A binder for this site on a Pseudomonas carbonic anhydrase had to reconcile two kinds of chemistry: valines, leucines and prolines that favor burial, and charged and polar groups that need partners once water is displaced. The starting design was a 63-residue minibinder with two helices. Nothing was measured in the laboratory; all structures and effects on binding were computed.

Target sequence: MRSYYLGITLLAIGLGPVTAAPSNPPHWSYTSPSGPDEWGDLHDTHALCNTGTQQSPINIKANTQGDLPTLDLQYPAGPAVVKHNGHTLEVTLKTAGYMTLPSGTYDFVQMHFHAPAEMQIEGHKYPFSAHLVHRDAAGNLAVIALLFNVGEKNKTLAPLFSNMPRHEGDSVALNNLDLKSLFPAKQDYFTFMGSLTTPPCTEGVRWQVLKVPGTISKKQLNDFKQLFPMNARPIQPTNDRPVKLGG

Starting binder: MKSKSSDFEMERRIKDELAEIQYRLKKELAKLKKSSGDDGDSPAIKEIEKLIKKVMGMIVEYL

The predicted pose of the binder on its target:
Amino acid sequence: MRSYYLGITLLAIGLGPVTAAPSNPPHWSYTSPSGPDEWGDLHDTHALCNTGTQQSPINIKANTQGDLPTLDLQYPAGPAVVKHNGHTLEVTLKTAGYMTLPSGTYDFVQMHFHAPAEMQIEGHKYPFSAHLVHRDAAGNLAVIALLFNVGEKNKTLAPLFSNMPRHEGDSVALNNLDLKSLFPAKQDYFTFMGSLTTPPCTEGVRWQVLKVPGTISKKQLNDFKQLFPMNARPIQPTNDRPVKLGG
Amino acid sequence: MKSKSSDFEMERRIKDELAEIQYRLKKELAKLKKSSGDDGDSPAIKEIEKLIKKVMGMIVEYL
């Protein structure tokens, strides 16, 4: 509710006529004619999907090794909600955690999933990924990407996979989710500037992509793909962006 | 499914409205930078940049 007042106030600034409610914009998807190639043409608000020069995802190529700090992650284990938002499963925590980078402290907002993974490393494709979205007090975004191979059952995500919300708008509660347990012991990561990977494709997002993949079972992957057979944006041009490896 | 929960439909509409606000703010920012010839010092430019960042932070609550 509180964020709605700020949005309403901003809508009053010099906007056009208010007598006719606009129809909802066409819903974007991952298949033609509203798939990734069409996103930027669906609505003016999505124009960056066509015109942005720092878009995500990318094929990550290690071109610089740097002295990057270890990721400082603070995620209290606790209750979570899983929502089917129509294009992925979105996870929120009752007690949000945070991440600290040299650029500041970023509060955890939500985690969501893609099959296949959107990021590639040296051309290598992964069957599944999780994106942990964070936001600082000013509204700057930082996103952690975790990549997964098919292998042993993921115990941390097992309660989610065994009881997924099945229809758009549905939610399921989880009693105890420990996001910290998703991370590998070695937390080397790539970092670069990119974007949201869905409309409005907003740029200025600081990405941290973990080098070491986790695992999910074939059954866990297949169960997710029953709901979302393919929900990945194609890789975008890097446009000579620096990509640092560290950790 | 034609009928969705009212909360889900409201959240999607809020995301769409936030995206519209961000788009309009970016258009106004571009106009101000073009007319000023100096993109760093105008109080209006700085305030609009701040608002764009705040709106970006709201959008991710409603992916």

The first mutant, lysine 4 to proline, brought neither gain nor loss in predicted binding. Lys4, early in the binder's first helix, had no stable target contact, and proline only grazed target Gly169 as the binder settled into a different pose. Proline is often tolerated in a helix's first turn, which may explain the indifference. The starting design remained the incumbent.

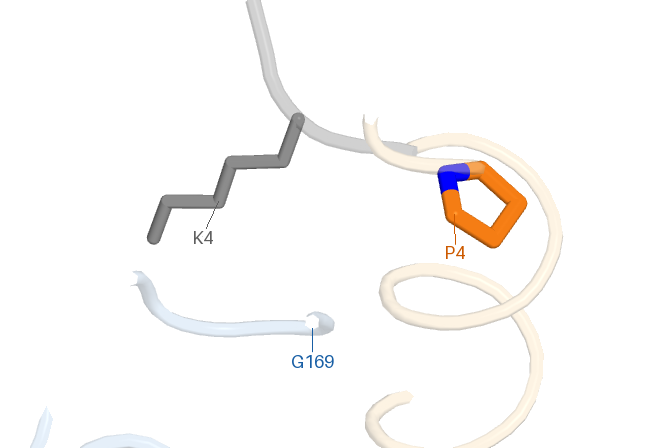
Lysine 4 to proline beside target Gly169, with the old binder overlaid on the new pose, the old side chain gray, the new one orange and the target residue blue. Only one of the repeated predictions is pictured each time, with dashes for its possible hydrogen bonds; a bond that most other predictions lack is treated as absent in the text.

The methionine 56 to serine mutant was predicted to gain affinity and became the incumbent. In the second helix, Met56 had rested against target Leu141 and Thr202. Serine only brushed these residues and Gly139, while binder Lys53 gained contact with Gly139. A smaller side chain may have let the helix sit more comfortably against the target.

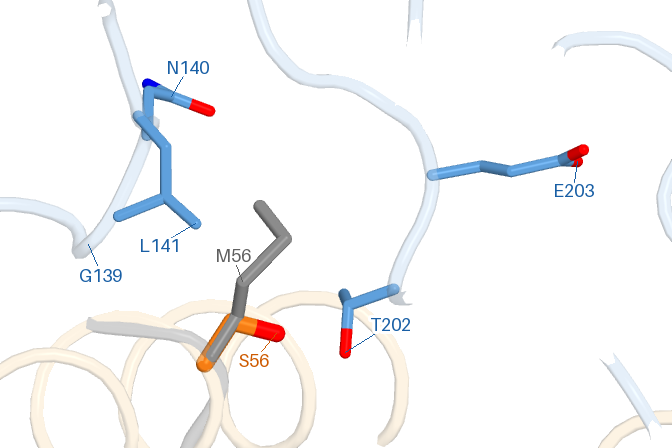
Methionine 56 to serine, with target Gly139, Asn140, Leu141, Thr202 and Glu203.

Serine 42 to aspartate tied with the incumbent in modelled binding and was not kept. This position, in the loop between the binder's helices, held no lasting target contact with either residue, so the added charge had no evident partner.

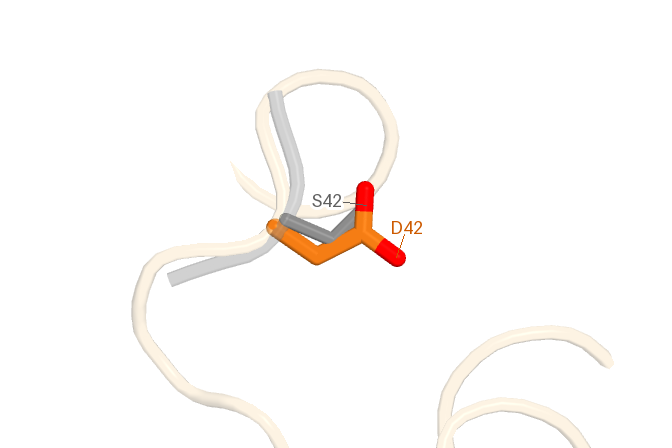
Serine 42 to aspartate, with no target residue near enough to show.

With lysine 2 to glutamate, expected binding was about the same, and the incumbent stood. Lys2, in the binder's N-terminal tail, had skimmed target Ser171. Glutamate lost that touch, which apparently mattered little.

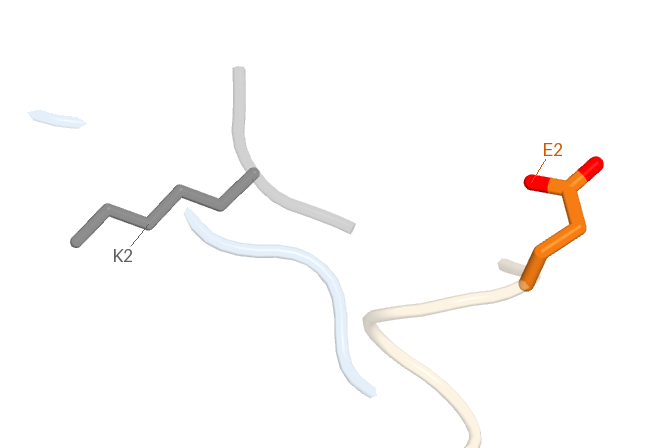
Lysine 2 to glutamate, with the old binder overlaid on the new pose and no target residue near enough to show.

The mutant combining lysine 2 to isoleucine, lysine 15 to arginine and glutamate 28 to arginine offered no predicted gain or loss and was set aside. Ile2 traded the light touch on target Ser171 for nonpolar contact with Val172. In the first helix, Arg15 hydrogen-bonded to the backbone of target Pro199, as Lys15 had in the starting design but not in the incumbent. Position 28, further along that helix, stayed unengaged. The added contacts thus yielded no net benefit.

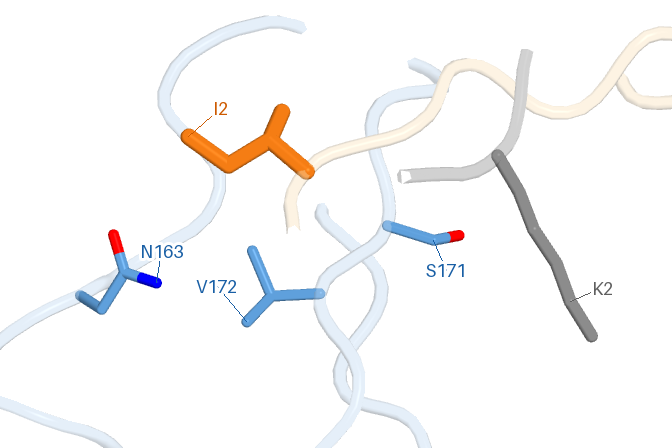
Lysine 2 to isoleucine, with target Asn163, Ser171 and Val172.

Phenylalanine 8 to tyrosine, glutamine 22 to glutamate and serine 35 to alanine, all in the first helix, were together predicted to lose affinity and were dropped. Tyr8 retained the ring's contacts with target Asn85, Glu168 and Gly169 and added a hydrogen bond to Glu168. Glu22, like glutamine, hydrogen-bonded to target Thr202, and position 35 engaged nothing either way. The contacts did not explain the loss, although holding a new charge at an interface can carry a desolvation cost.

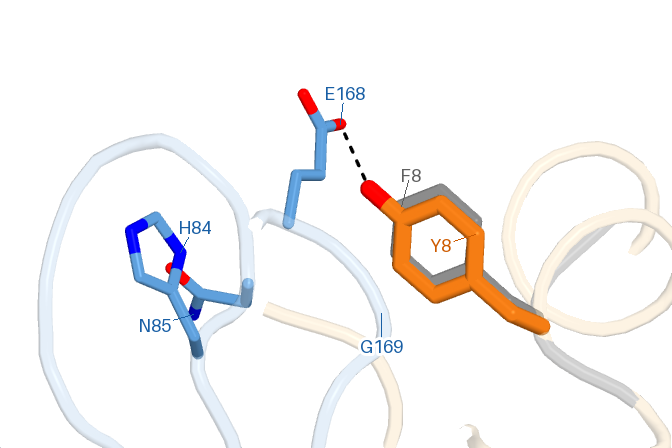
Phenylalanine 8 to tyrosine, with target His84, Asn85, Glu168 and Gly169.

Lysine 31 to alanine, leucine 32 to alanine and serine 56 to alanine drew level with the incumbent in computed binding and were not retained. Positions 31 and 32, late in the first helix, had no stable target contacts before or after. Ala56 brushed target Gly139, Leu141 and Thr202 as serine had, suggesting that small size mattered more than the hydroxyl. The binder also moved, and its Met1 met target Asp170.

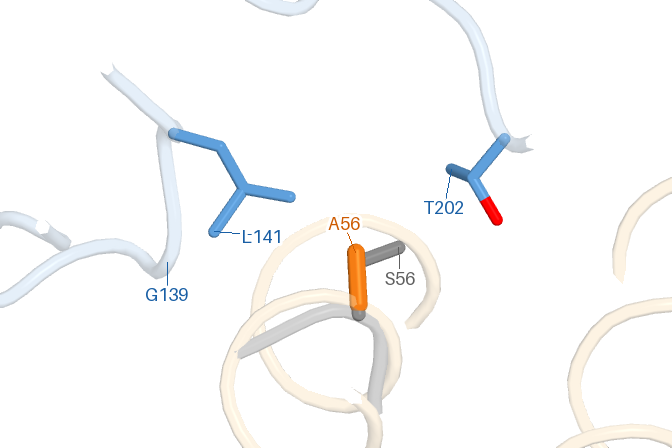
Serine 56 to alanine, with target Gly139, Leu141 and Thr202.

With lysine 2 to arginine, alanine 19 to valine and glutamate 28 to leucine, expected binding improved, and this mutant became the incumbent. In the middle of the first helix, Ala19 had lain against target Thr45; the larger, branched valine reached Pro200 as well. Arg2 gave up the faint contact with target Ser171, and position 28 remained unengaged. Elsewhere, binder Glu20 lost target Thr45 and binder Ile59 lost Pro200. Better nonpolar filling by Val19 was a plausible cause, but no mutant isolated it.

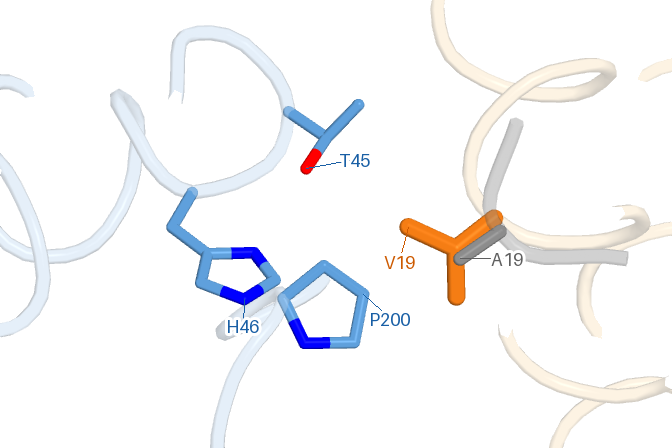
Alanine 19 to valine, with target Thr45, His46 and Pro200.

The mutant carrying lysine 26 to leucine, serine 42 to aspartate and serine 56 to alanine produced no predicted gain or loss and was passed over. Lys26, in the first helix, had grazed target Leu48 and Thr202, whereas leucine grazed only Leu48. Ala56 stayed lightly against target Leu141 and Thr202 but left Gly139, and position 42 remained free. Only marginal contacts had changed.

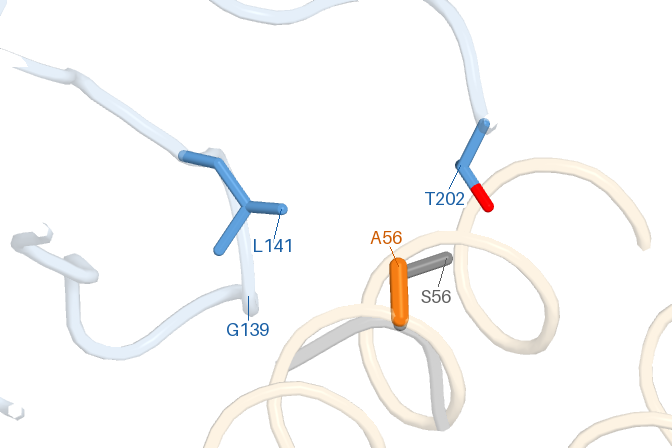
Serine 56 to alanine, with target Gly139, Leu141 and Thr202.

Serine 42 to aspartate, now alone on the updated incumbent, was predicted to leave affinity unchanged and was not adopted. Again, neither side chain formed a persistent contact from this loop.

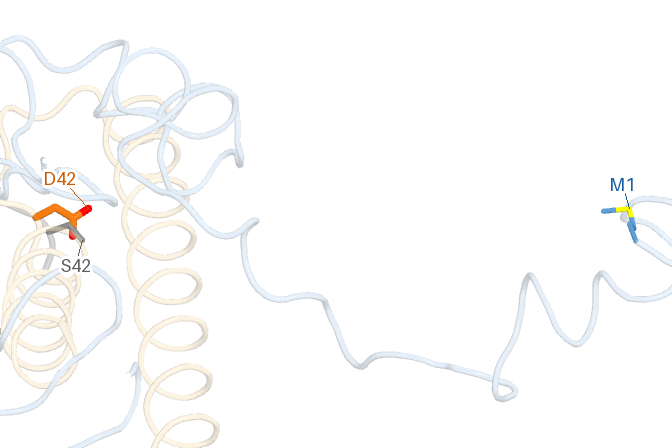
Serine 42 to aspartate, with target Met1.

Aspartate 7 to glutamate, lysine 31 to alanine and serine 35 to alanine tied with the incumbent in modelled binding and were left behind. None of these first-helix positions engaged the target before or after, and any added helix propensity brought no evident benefit.

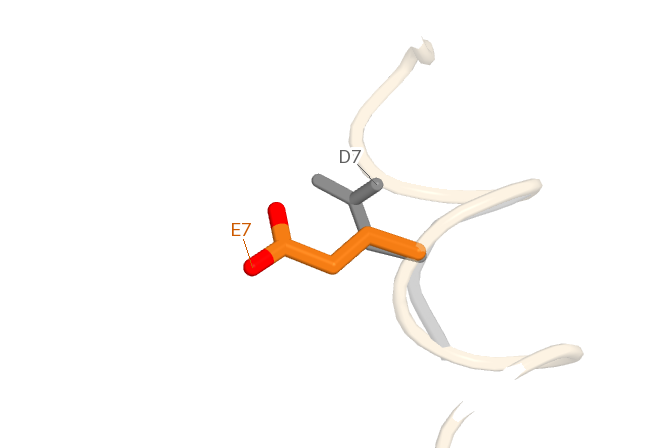
Aspartate 7 to glutamate, with no target residue near enough to show.

With lysine 4 to proline, phenylalanine 8 to tyrosine and serine 35 to alanine, expected binding was about the same, and the incumbent stayed. Proline gave up the contact that Lys4 by then made with target Asp170. Tyr8 lay against target Glu168 and Gly169, as phenylalanine had, and hydrogen-bonded to Glu168 and the Asn85 backbone. Position 35 remained free. Since Tyr8 and Ala35 were tolerated here, Glu22 became the likeliest cause of the earlier loss, although the backgrounds differed.

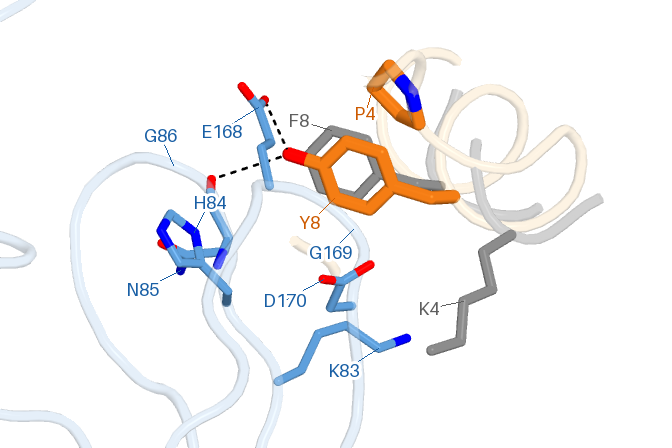
Phenylalanine 8 to tyrosine and lysine 4 to proline, with target Lys83, Asn85, Glu168, Gly169 and Asp170 among the residues shown.

The valine 60 to leucine mutant showed a large loss in predicted binding and was dropped. Near the end of the second helix, Val60 had nestled among target Val109, Val133, Leu141 and Leu196. With leucine, the binder could not be placed reliably, so no new contacts could be assigned. Both residues are hydrophobic, which suggested that the pocket could not accommodate leucine's extra length or different branching.

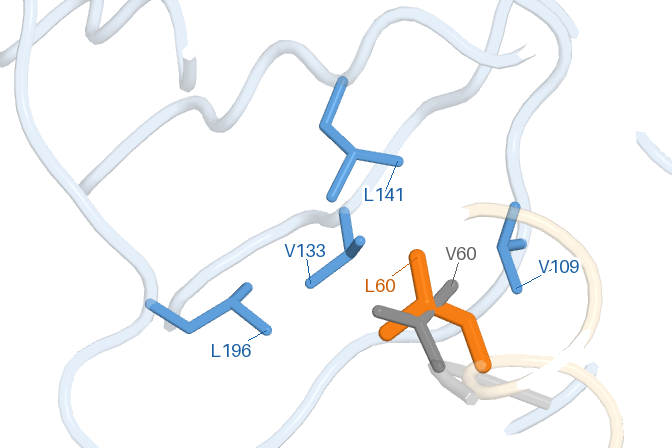
Valine 60 to leucine, with target Val109, Val133, Leu141 and Leu196.

Leucine 32 to alanine was predicted to preserve the incumbent's affinity and was not kept. Neither residue engaged the target, and the first helix apparently tolerated the lost bulk.

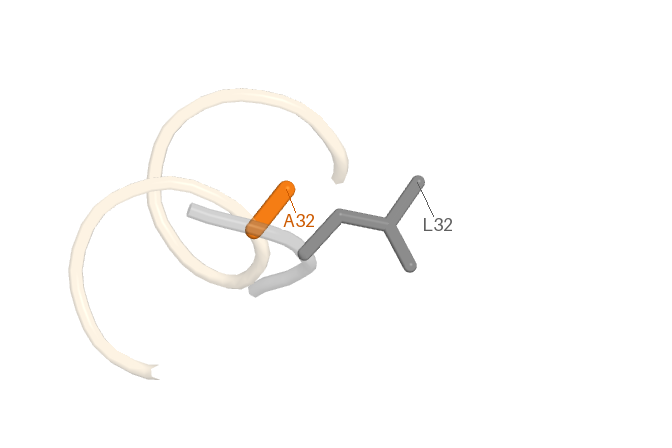
Leucine 32 to alanine, with no target residue near enough to show.

Serine 35 to alanine tied with the incumbent in computed binding and was not carried forward. This late first-helix position lacked stable target contacts with or without its hydroxyl.

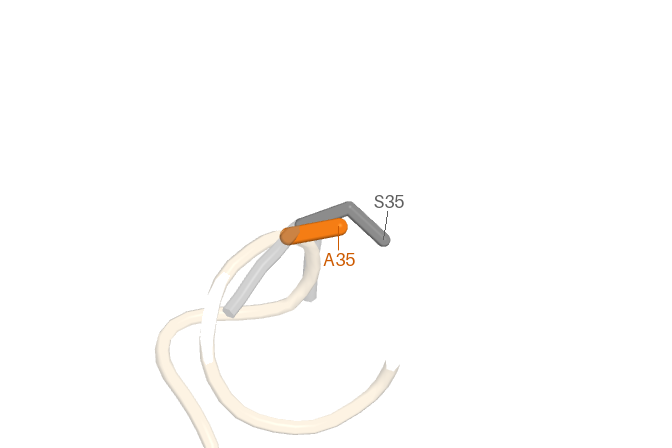
Serine 35 to alanine, with no target residue near enough to show.

The best design therefore carried four swaps: lysine 2 to arginine, alanine 19 to valine, glutamate 28 to leucine and methionine 56 to serine. It was predicted to bind far better than the starting design, with a confidently modelled interface.

Final binder: MRSKSSDFEMERRIKDELVEIQYRLKKLLAKLKKSSGDDGDSPAIKEIEKLIKKVSGMIVEYL

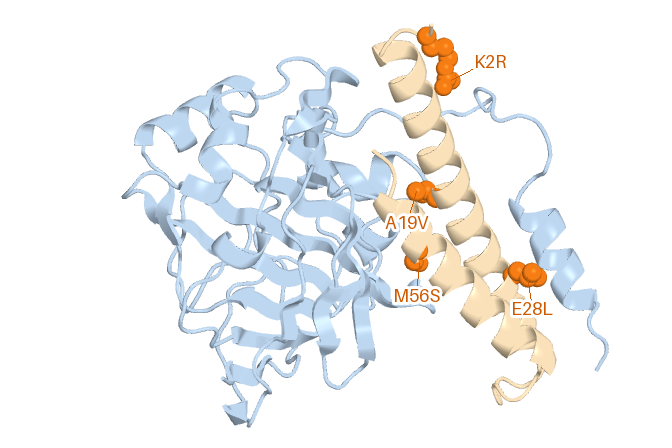
The final complex, with the target pale blue, the binder pale orange and the side chains that differ from the start as orange spheres.

Overall, the predictions favored side chains sized to their surroundings: valine at binder position 60 in the target's hydrophobic pocket, a small residue at 56 beside target Leu141 and Thr202, and probably valine at 19 against target Thr45 and Pro200. They also supported an aromatic ring at 8, near target Asn85, Glu168 and Gly169, and tentatively a neutral glutamine at 22 for target Thr202. Binder Glu11, Arg12 and Glu61 formed salt bridges with target Lys83, Glu168 and Arg135, respectively, and binder Tyr23 lay against target Asp44 and Thr45, but these positions were never varied. Swaps at binder positions 7, 31, 32, 35 and 42 offered little. The predictions argued against leucine at 60, methionine at 56 and, less certainly, a negative charge at 22.